The starting design is a 68-residue minibinder that lies against a bacterial DUF3067 domain-containing protein. Its first strand pairs with the target's C-terminal tail, its middle strands cross a surface of helix and sheet, and its fourth strand runs beside a target loop.

Target sequence: MPVKLCNDRRLPAPAAPASVLDIANALPEPPLSVDEVMACLRQRWRATYDLQLVVRRRRLYLQVMWAYLEQQSFPMDLEAYRQHLGEVLDVVNRLGLASEVRQWLDSTRDKPRLGKALSLPLEATGPEAETLIKEFLV

Starting design: MYRYKVLASVVRGGLEYQVVEIRTGDRTMYNFSIYSDDPDDESPDALFNLQLSKEQAKKVKKIIEALQ

Computed backbone of the complex, before any changes:
Amino acid sequence: MPVKLCNDRRLPAPAAPASVLDIANALPEPPLSVDEVMACLRQRWRATYDLQLVVRRRRLYLQVMWAYLEQQSFPMDLEAYRQHLGEVLDVVNRLGLASEVRQWLDSTRDKPRLGKALSLPLEATGPEAETLIKEFLV
Amino acid sequence: MYRYKVLASVVRGGLEYQVVEIRTGDRTMYNFSIYSDDPDDESPDALFNLQLSKEQAKKVKKIIEALQ
């Protein structure tokens, strides 16, 4: 059964177990796409907020910034925003954290506020996560 | 590819002040952030976060470095 973005609260419960369905339920979670995340941001908060990856105290975080595409002062147009978001999500997907981010975007009760970003700690799950993080730290 | 560089990180008075540079494609973005420097504070949120222009980042970097 496909997993819907966080904007569909009517998603069916996981299917009851059966021999074939048990195998299907073990399939990998889908990667996050730019369109999926943009739709989720707009549905949740009515603005296309900027997302960034930041590192602090040797920990990686996904931050939802308070700045958003629709602001006149926002430094990116739509095409640039999509490219930027795509690169953020590429890192998330390569770390194997798409499911965690999808669930957090769907379930968090906070909202970005002026001058204050929301942060999700990202815990690496792949054997090459340290190498990937070293590659994007300059 | 996403690139992340800390231009300055200064701890003063229980706070950590950061200016960072983020590159995606051929674009460069800058942020100023303030965090609690209390190791017992488990909150992942920045206390303050502001996107900066390149020129603003140069000025803020100098200001926070003067706190050292």
């Amino acid at each position: 059964m496909p997993v819907k973005l966080c904007n569909d609260r009517r998603l069916p419960a996981p299917a009851a177990p059966a021999s074939v369905l048990d195998i299907a339920n073990a399939l990998p979670e889908p990667p996050l796409s730019v369109d999926e995340v943009m739709a989720c941001l707009r549905q949740r908060w009515r603005a296309t907020y900027d997302l960034q990856l930041v590192v602090r105290r040797r920990r990686l975080y996904l931050q939802v910034m308070w700045a958003y595409l629709e602001q006149q002062s926002f430094p990116m147009d739509l095409e640039a925003y999509r490219q930027h978001l795509g690169e953020v999500l590429d890192v998330v997907n390569r770390l194997g954290l798409a499911s965690e981010v999808r669930q957090w975007l769907d379930s968090t009760r906070d909202k970005p506020r002026l001058g204050k970003a929301l942060s999700l700690p990202l815990e690496a799950t792949g054997p090459e996560a340290e190498t990937l993080i070293k590659e994007f730290l300059v | 590819m996403y690139r992340y560089k800390v231009l300055a990180s200064v701890v003063r008075g229980g706070l950590e002040y950061q200016v960072v540079e983020i590159r995606t494609g051929d674009r460069t973005m800058y942020n100023f952030s303030i965090y609690s420097d209390d190791p017992d504070d488990e909150s992942p949120d920045a206390l303050f976060n502001l996107q900066l222009s390149k020129e603003q980042a140069k000025k803020v970097k100098k200001i926070i470095e003067a706190l050292q």

All structures and outcomes here come from computation, not from measurement. Each variant is compared with its parent, the best design so far, and every replacement is in the binder.

## Position 3

R3, in the first strand, hydrogen-bonds to the backbone of target E135 and rests against V138. What does R3→W do?

Result: The variant ranks worse and is set aside. Tryptophan still touches target V138, but the hydrogen bond goes, and the binder's Y4 loses its backbone pairing and packing with target F136. Arginine probably helps hold the target's tail alongside this strand.

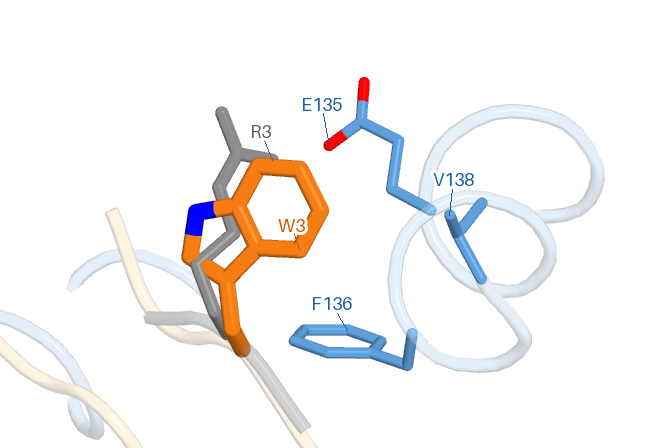
R3→W beside target E135, F136 and V138, with the old side chain gray, the new one orange and target residues blue. Dashes in these pictures mark polar contacts in a single prediction; the text goes by what most predictions agree on, which may be fewer bonds.

## Position 25

G25 is a loop residue whose backbone hydrogen-bonds to target E87. How does G25→L fare?

Result: It is predicted to bind worse, so glycine stays. The backbone bond survives, but the binder's neighboring T24 loses its hold on target H84. Glycine allows backbone angles that leucine disfavors, and this turn may rely on them.

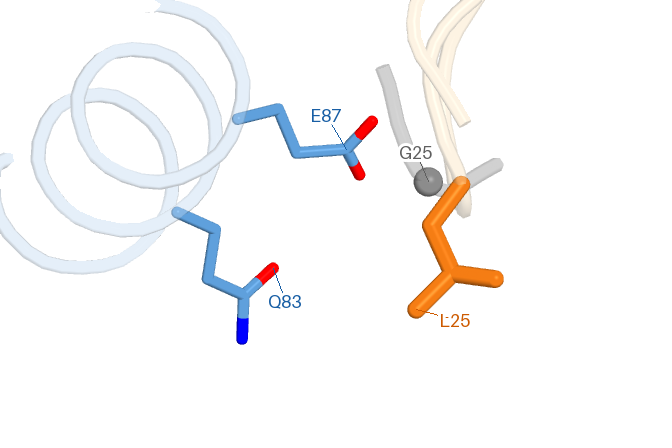
G25→L near target Q83 and E87.

## Position 18

Q18, in the second strand, only grazes target V55 and R56. What follows from adding a negative charge with Q18→E?

Result: The design ranks worse, and glutamine remains. Despite the nearby target R56, glutamate finds no steady partner. The binder's R3 and Y4 also lose contacts with the target's tail, which may contribute.

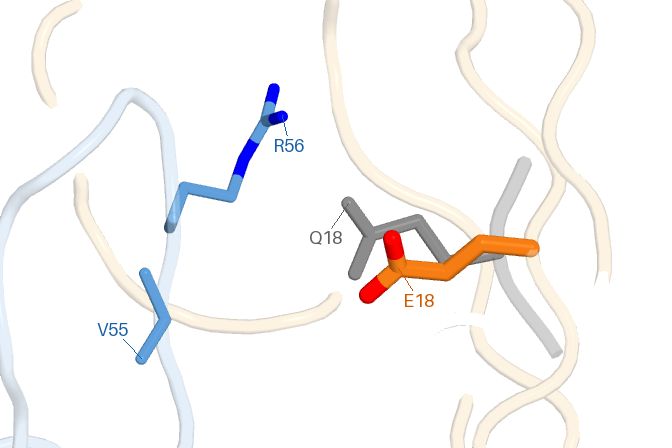
Q18→E near target V55 and R56.

## Positions 2 and 48

Y2, in the opening loop, nestles against target L53, V88 and F136 and hydrogen-bonds to the L53 backbone, while its own backbone bonds to target E87. F48, in the fourth strand, lies against target G115. What happens with Y2→V and F48→H together?

Result: The pair ranks far worse and is dropped. Valine keeps the hydrophobic neighbors but loses the hydrogen bonds, and histidine hardly reaches target G115. The binder's N31 also loses its bond to target Q52. The losses at position 2 are a plausible cause, though neither replacement is tested alone.

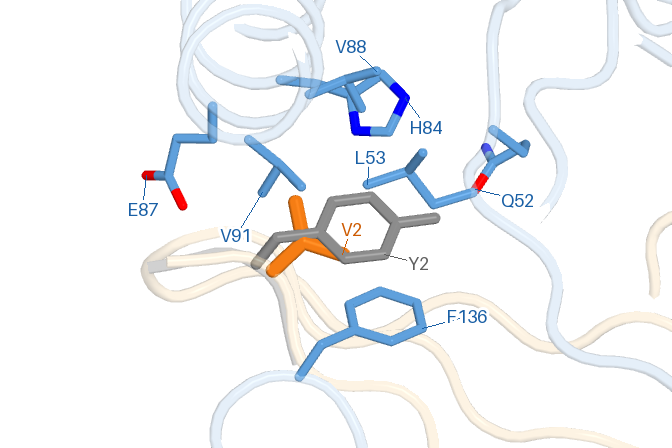
Y2→V among target L53, E87, V88 and F136.

## Lysine at 51

Q51, in the fourth strand, sits at the fringe of target D50, Q52, A67, F74 and P75. How does Q51→K compare?

Result: Predicted binding is worse, and the parent stands. Lysine forms a salt bridge with target D50 and leans on F74 and P75, while the binder's Y4 loses contact with target L53 and L137. The bridge may not repay the cost of placing a charge against a largely nonpolar patch.

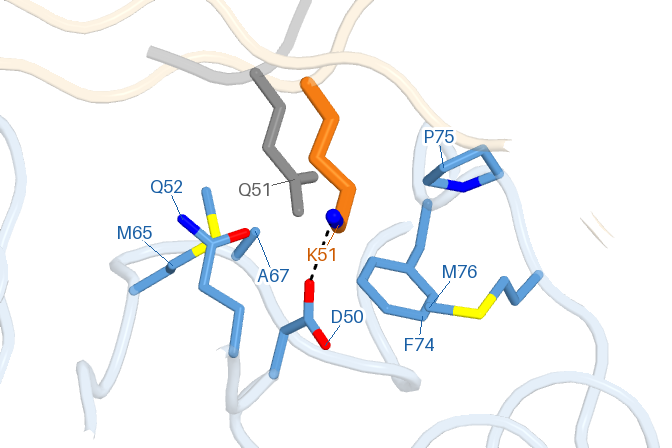
Q51→K beside target D50, F74 and P75.

## Position 45

The loop residue D45 hydrogen-bonds to the backbone of target S119. What does reversing its charge with D45→K do?

Result: The ranking is about the same, and the parent is retained. Lysine gives up that bond and only skims target D110, and the binder's R3, Y35 and P44 lose hydrogen bonds too. The contacts do not explain why this costs so little.

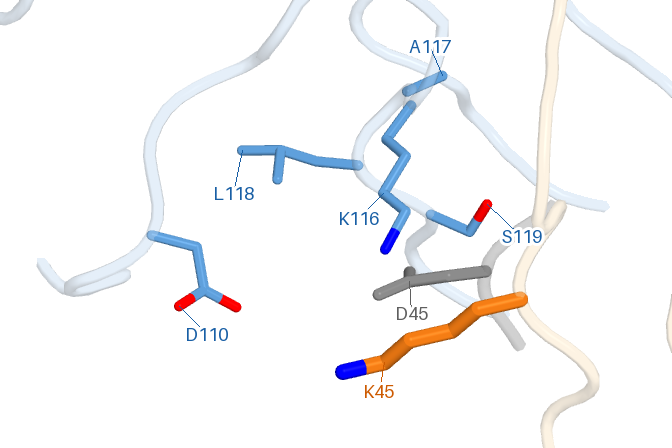
D45→K near target D110, K116 and S119.

## Position 29

M29, in the third strand, rests on target M76. What is the effect of M29→Y?

Result: This variant ranks better and becomes the parent. Tyrosine covers target P75 as well as M76, while the binder's R27 leaves that methionine and its M1 gains contact with target F136. Aromatic rings often sit well against proline, so the broader packing is a likely reason.

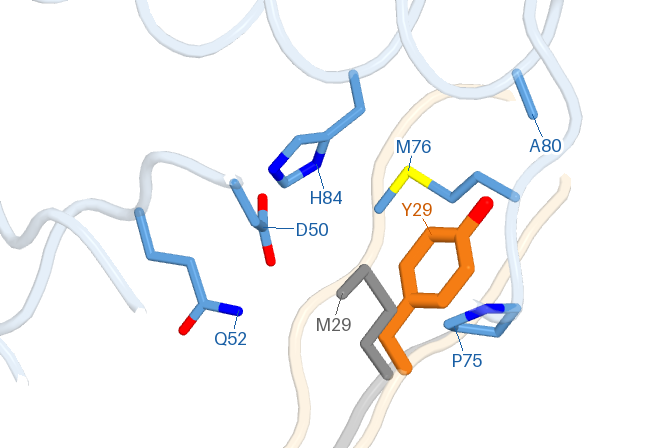
M29→Y beside target P75 and M76.

## Isoleucine at 4

Y4, in the first strand, touches target L53, V54, V55, F136 and L137, and its backbone pairs with target F136 and V138. How does Y4→I fare?

Result: It is predicted to bind far worse, so tyrosine stays. Isoleucine preserves the backbone pairing, but its side chain reaches only target L53 and V54. A large ring seems necessary to span the gap between the target's strand and its tail.

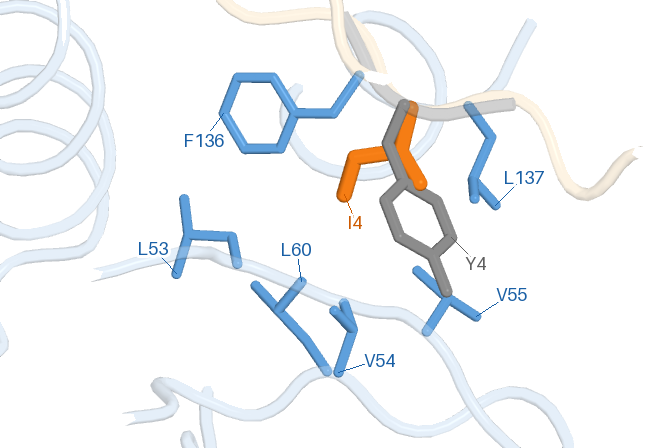
Y4→I among target L53, V54, V55, F136 and L137.

## Tyrosine at 51

In the current parent, Q51 lies against target A67, F74 and P75. What comes of Q51→Y?

Result: The design ranks better, and Y51 is carried forward with Y29. Tyrosine keeps those contacts, adds packing against target D50 and M65, and hydrogen-bonds to D50. Unlike lysine, it offers a broad, neutral ring with a polar tip, which appears to suit a nonpolar patch bordered by an acid.

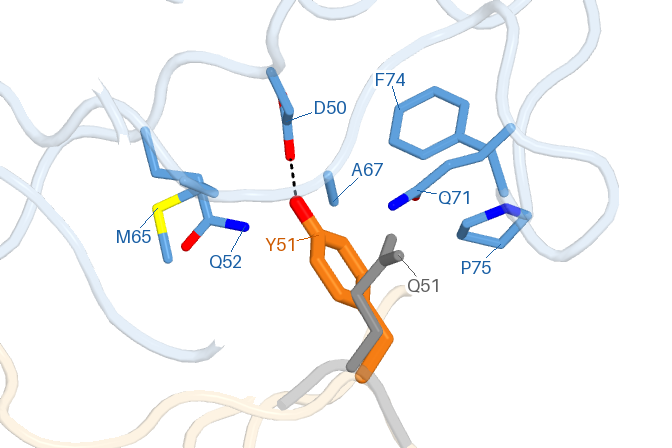
Q51→Y among target D50, M65, A67, F74 and P75.

## Position 27

R27, in the third strand, now forms a salt bridge with target D77 and touches A80. Where does R27→L leave the design?

Result: It ranks far worse, and arginine is kept. Leucine contacts target M76 instead, and the binder's Y29 trades target P75 for hydrogen bonds to D50 and H84. Losing the charge pair, disturbing the tyrosine's packing, or both could account for the drop.

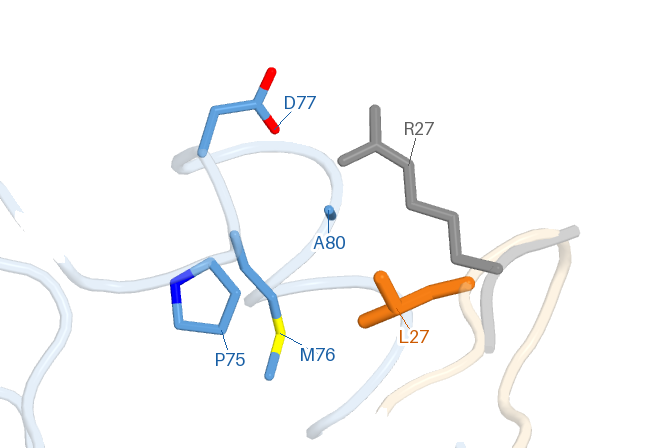
R27→L near target M76, D77 and A80.

## Positions 41 and 44

In the loop before the fourth strand, D41 has only a glancing contact with target R57. P44 sits against target Y61 and S119, with a backbone hydrogen bond to the latter. What do D41→Q and P44→N do together?

Result: The variant is predicted to bind better, and both replacements join the parent. Glutamine has no steady target contact. Asparagine keeps the packing with target Y61 and the bond to S119, and adds a hydrogen bond to target R56. That bond may help, but the two replacements' shares cannot be separated.

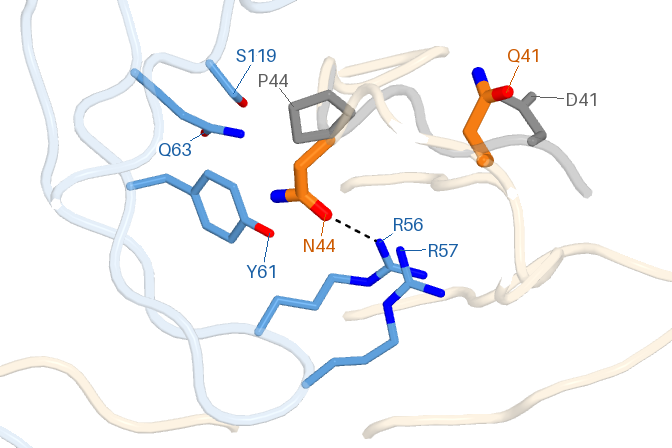
P44→N and D41→Q near target R56, R57, Y61 and S119.

## Positions 16 and 51

E16, in the second strand, forms a salt bridge with target R56. Y51 hydrogen-bonds to target D50 and contacts W66, A67, F74 and P75. How does E16→S with Y51→V compare?

Result: Predicted binding is far worse, and neither replacement is kept. Serine scarcely reaches target R56, and valine retains only target P75. A new salt bridge from the binder's D45 to target K116 apparently does not compensate. Either shortened side chain, or both, could be responsible.

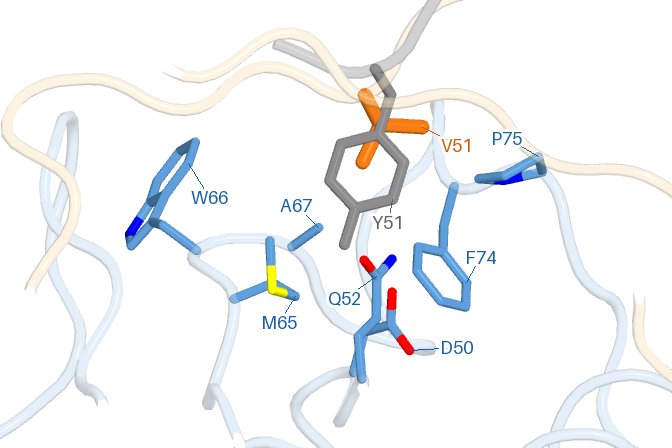
Y51→V among target D50, W66, A67, F74 and P75.

## Tryptophan at 4

The ring of Y4 now lies against target V54, F136 and L137. What happens with Y4→W?

Result: The two designs rank about level, so the parent stays. Tryptophan maintains these contacts and the backbone pairing, and also reaches target V55. Set beside isoleucine, this suggests that aromatic reach matters here, while extra bulk adds little.

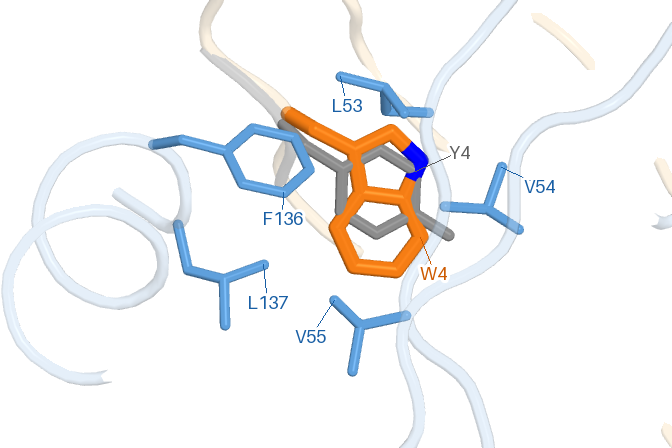
Y4→W among target V54, V55, F136 and L137.

## Tryptophan at 2

Y2 hydrogen-bonds to the backbone of target L53 and fits among L53, E87, V88 and F136. What is the effect of Y2→W?

Result: The variant ranks far worse and is discarded. Tryptophan loses the bond to target L53 and the packing with E87 and V88. The binder's Y4, I22 and T24 also lose packing, despite some new contacts elsewhere. This site seems to match tyrosine's size and hydroxyl, consistent with the earlier variant carrying valine here.

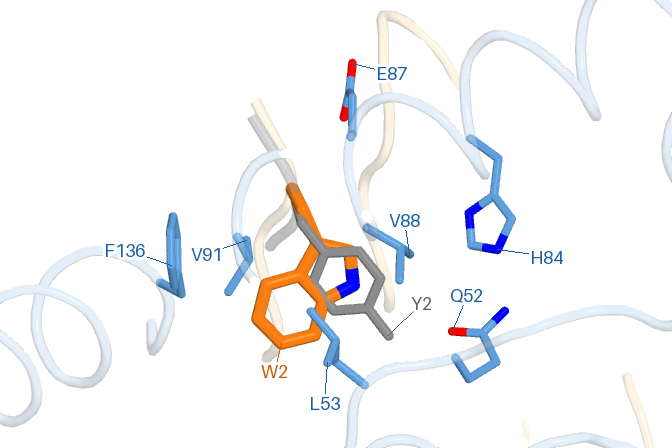
Y2→W among target L53, E87, V88 and F136.

## Position 22

I22, in the second strand, leans on target Q52. How does I22→T fare?

Result: Predicted binding is essentially unchanged, and isoleucine remains. The smaller, more polar threonine only brushes target Q52 and H84, which suggests that the original contact contributes little.

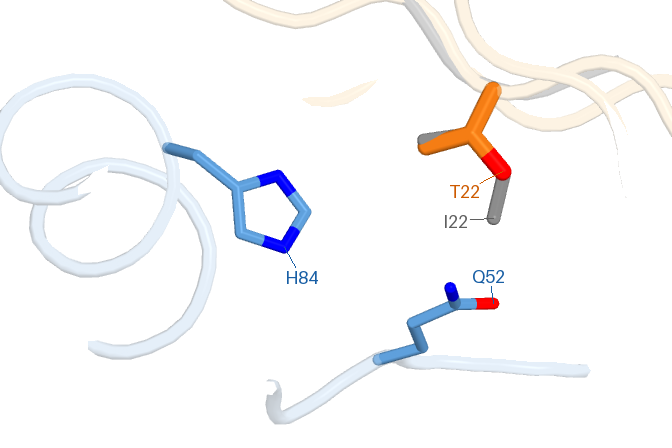
I22→T near target Q52 and H84.

## Position 31

N31, in the third strand, hydrogen-bonds to target Q52. What does N31→V do?

Result: It ranks worse, so asparagine is retained. Valine's side chain cannot hydrogen-bond and makes only faint contact with target Q52 and M65. The binder's Y51 picks up a bond to target Q52, but that seems an inadequate substitute.

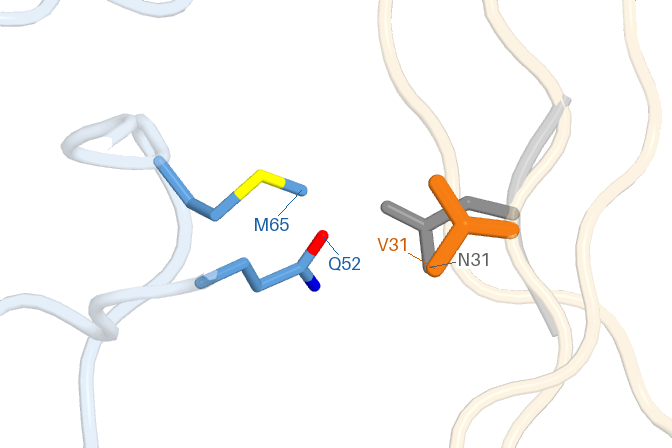
N31→V near target Q52 and M65.

## What does this target want from a binder?

The best design carries M29→Y, D41→Q, P44→N and Q51→Y. It ranks far better than the start, and its interface is predicted with confidence.

Final design: MYRYKVLASVVRGGLEYQVVEIRTGDRTYYNFSIYSDDPDQESNDALFNLYLSKEQAKKVKKIIEALQ

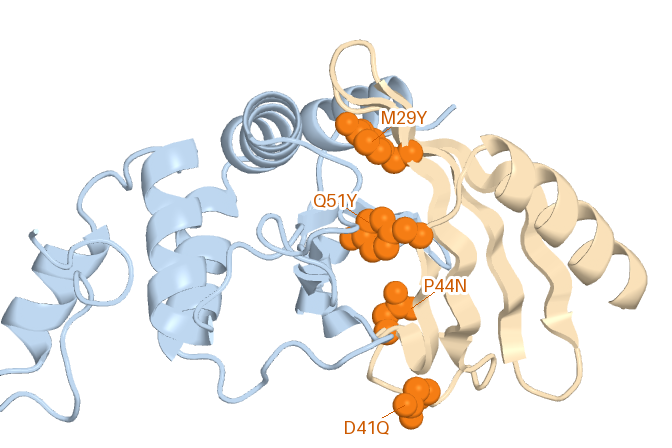
The final complex, with the target pale blue, the binder pale orange and the side chains that differ from the start as orange spheres.

The predictions favor aromatic side chains on a frame of backbone hydrogen bonds, which join the binder's first strand to target F136 and V138 and its fourth strand to target G115 and A117. Binder position 2 does best with tyrosine, bonded to the backbone of target L53, while position 4 accepts tyrosine or tryptophan. Tyrosines at 29 and 51 cover the target loop around P75, with the latter also bonding to target D50.

Around these rings, the predictions favor keeping the binder's R3, R27 and N31, along with glycine at 25. Binder E16 and N44 both engage target R56, though each is tested only alongside another replacement. Positions 22 and 45 tolerate the changes tried.

The predictions weigh against shrinking the aromatic anchors, enlarging position 2 to tryptophan, and trading those favored polar residues for hydrophobic ones. They also disfavor glutamate at 18 and lysine at 51, where an opposite charge nearby on the target is not enough to improve predicted binding.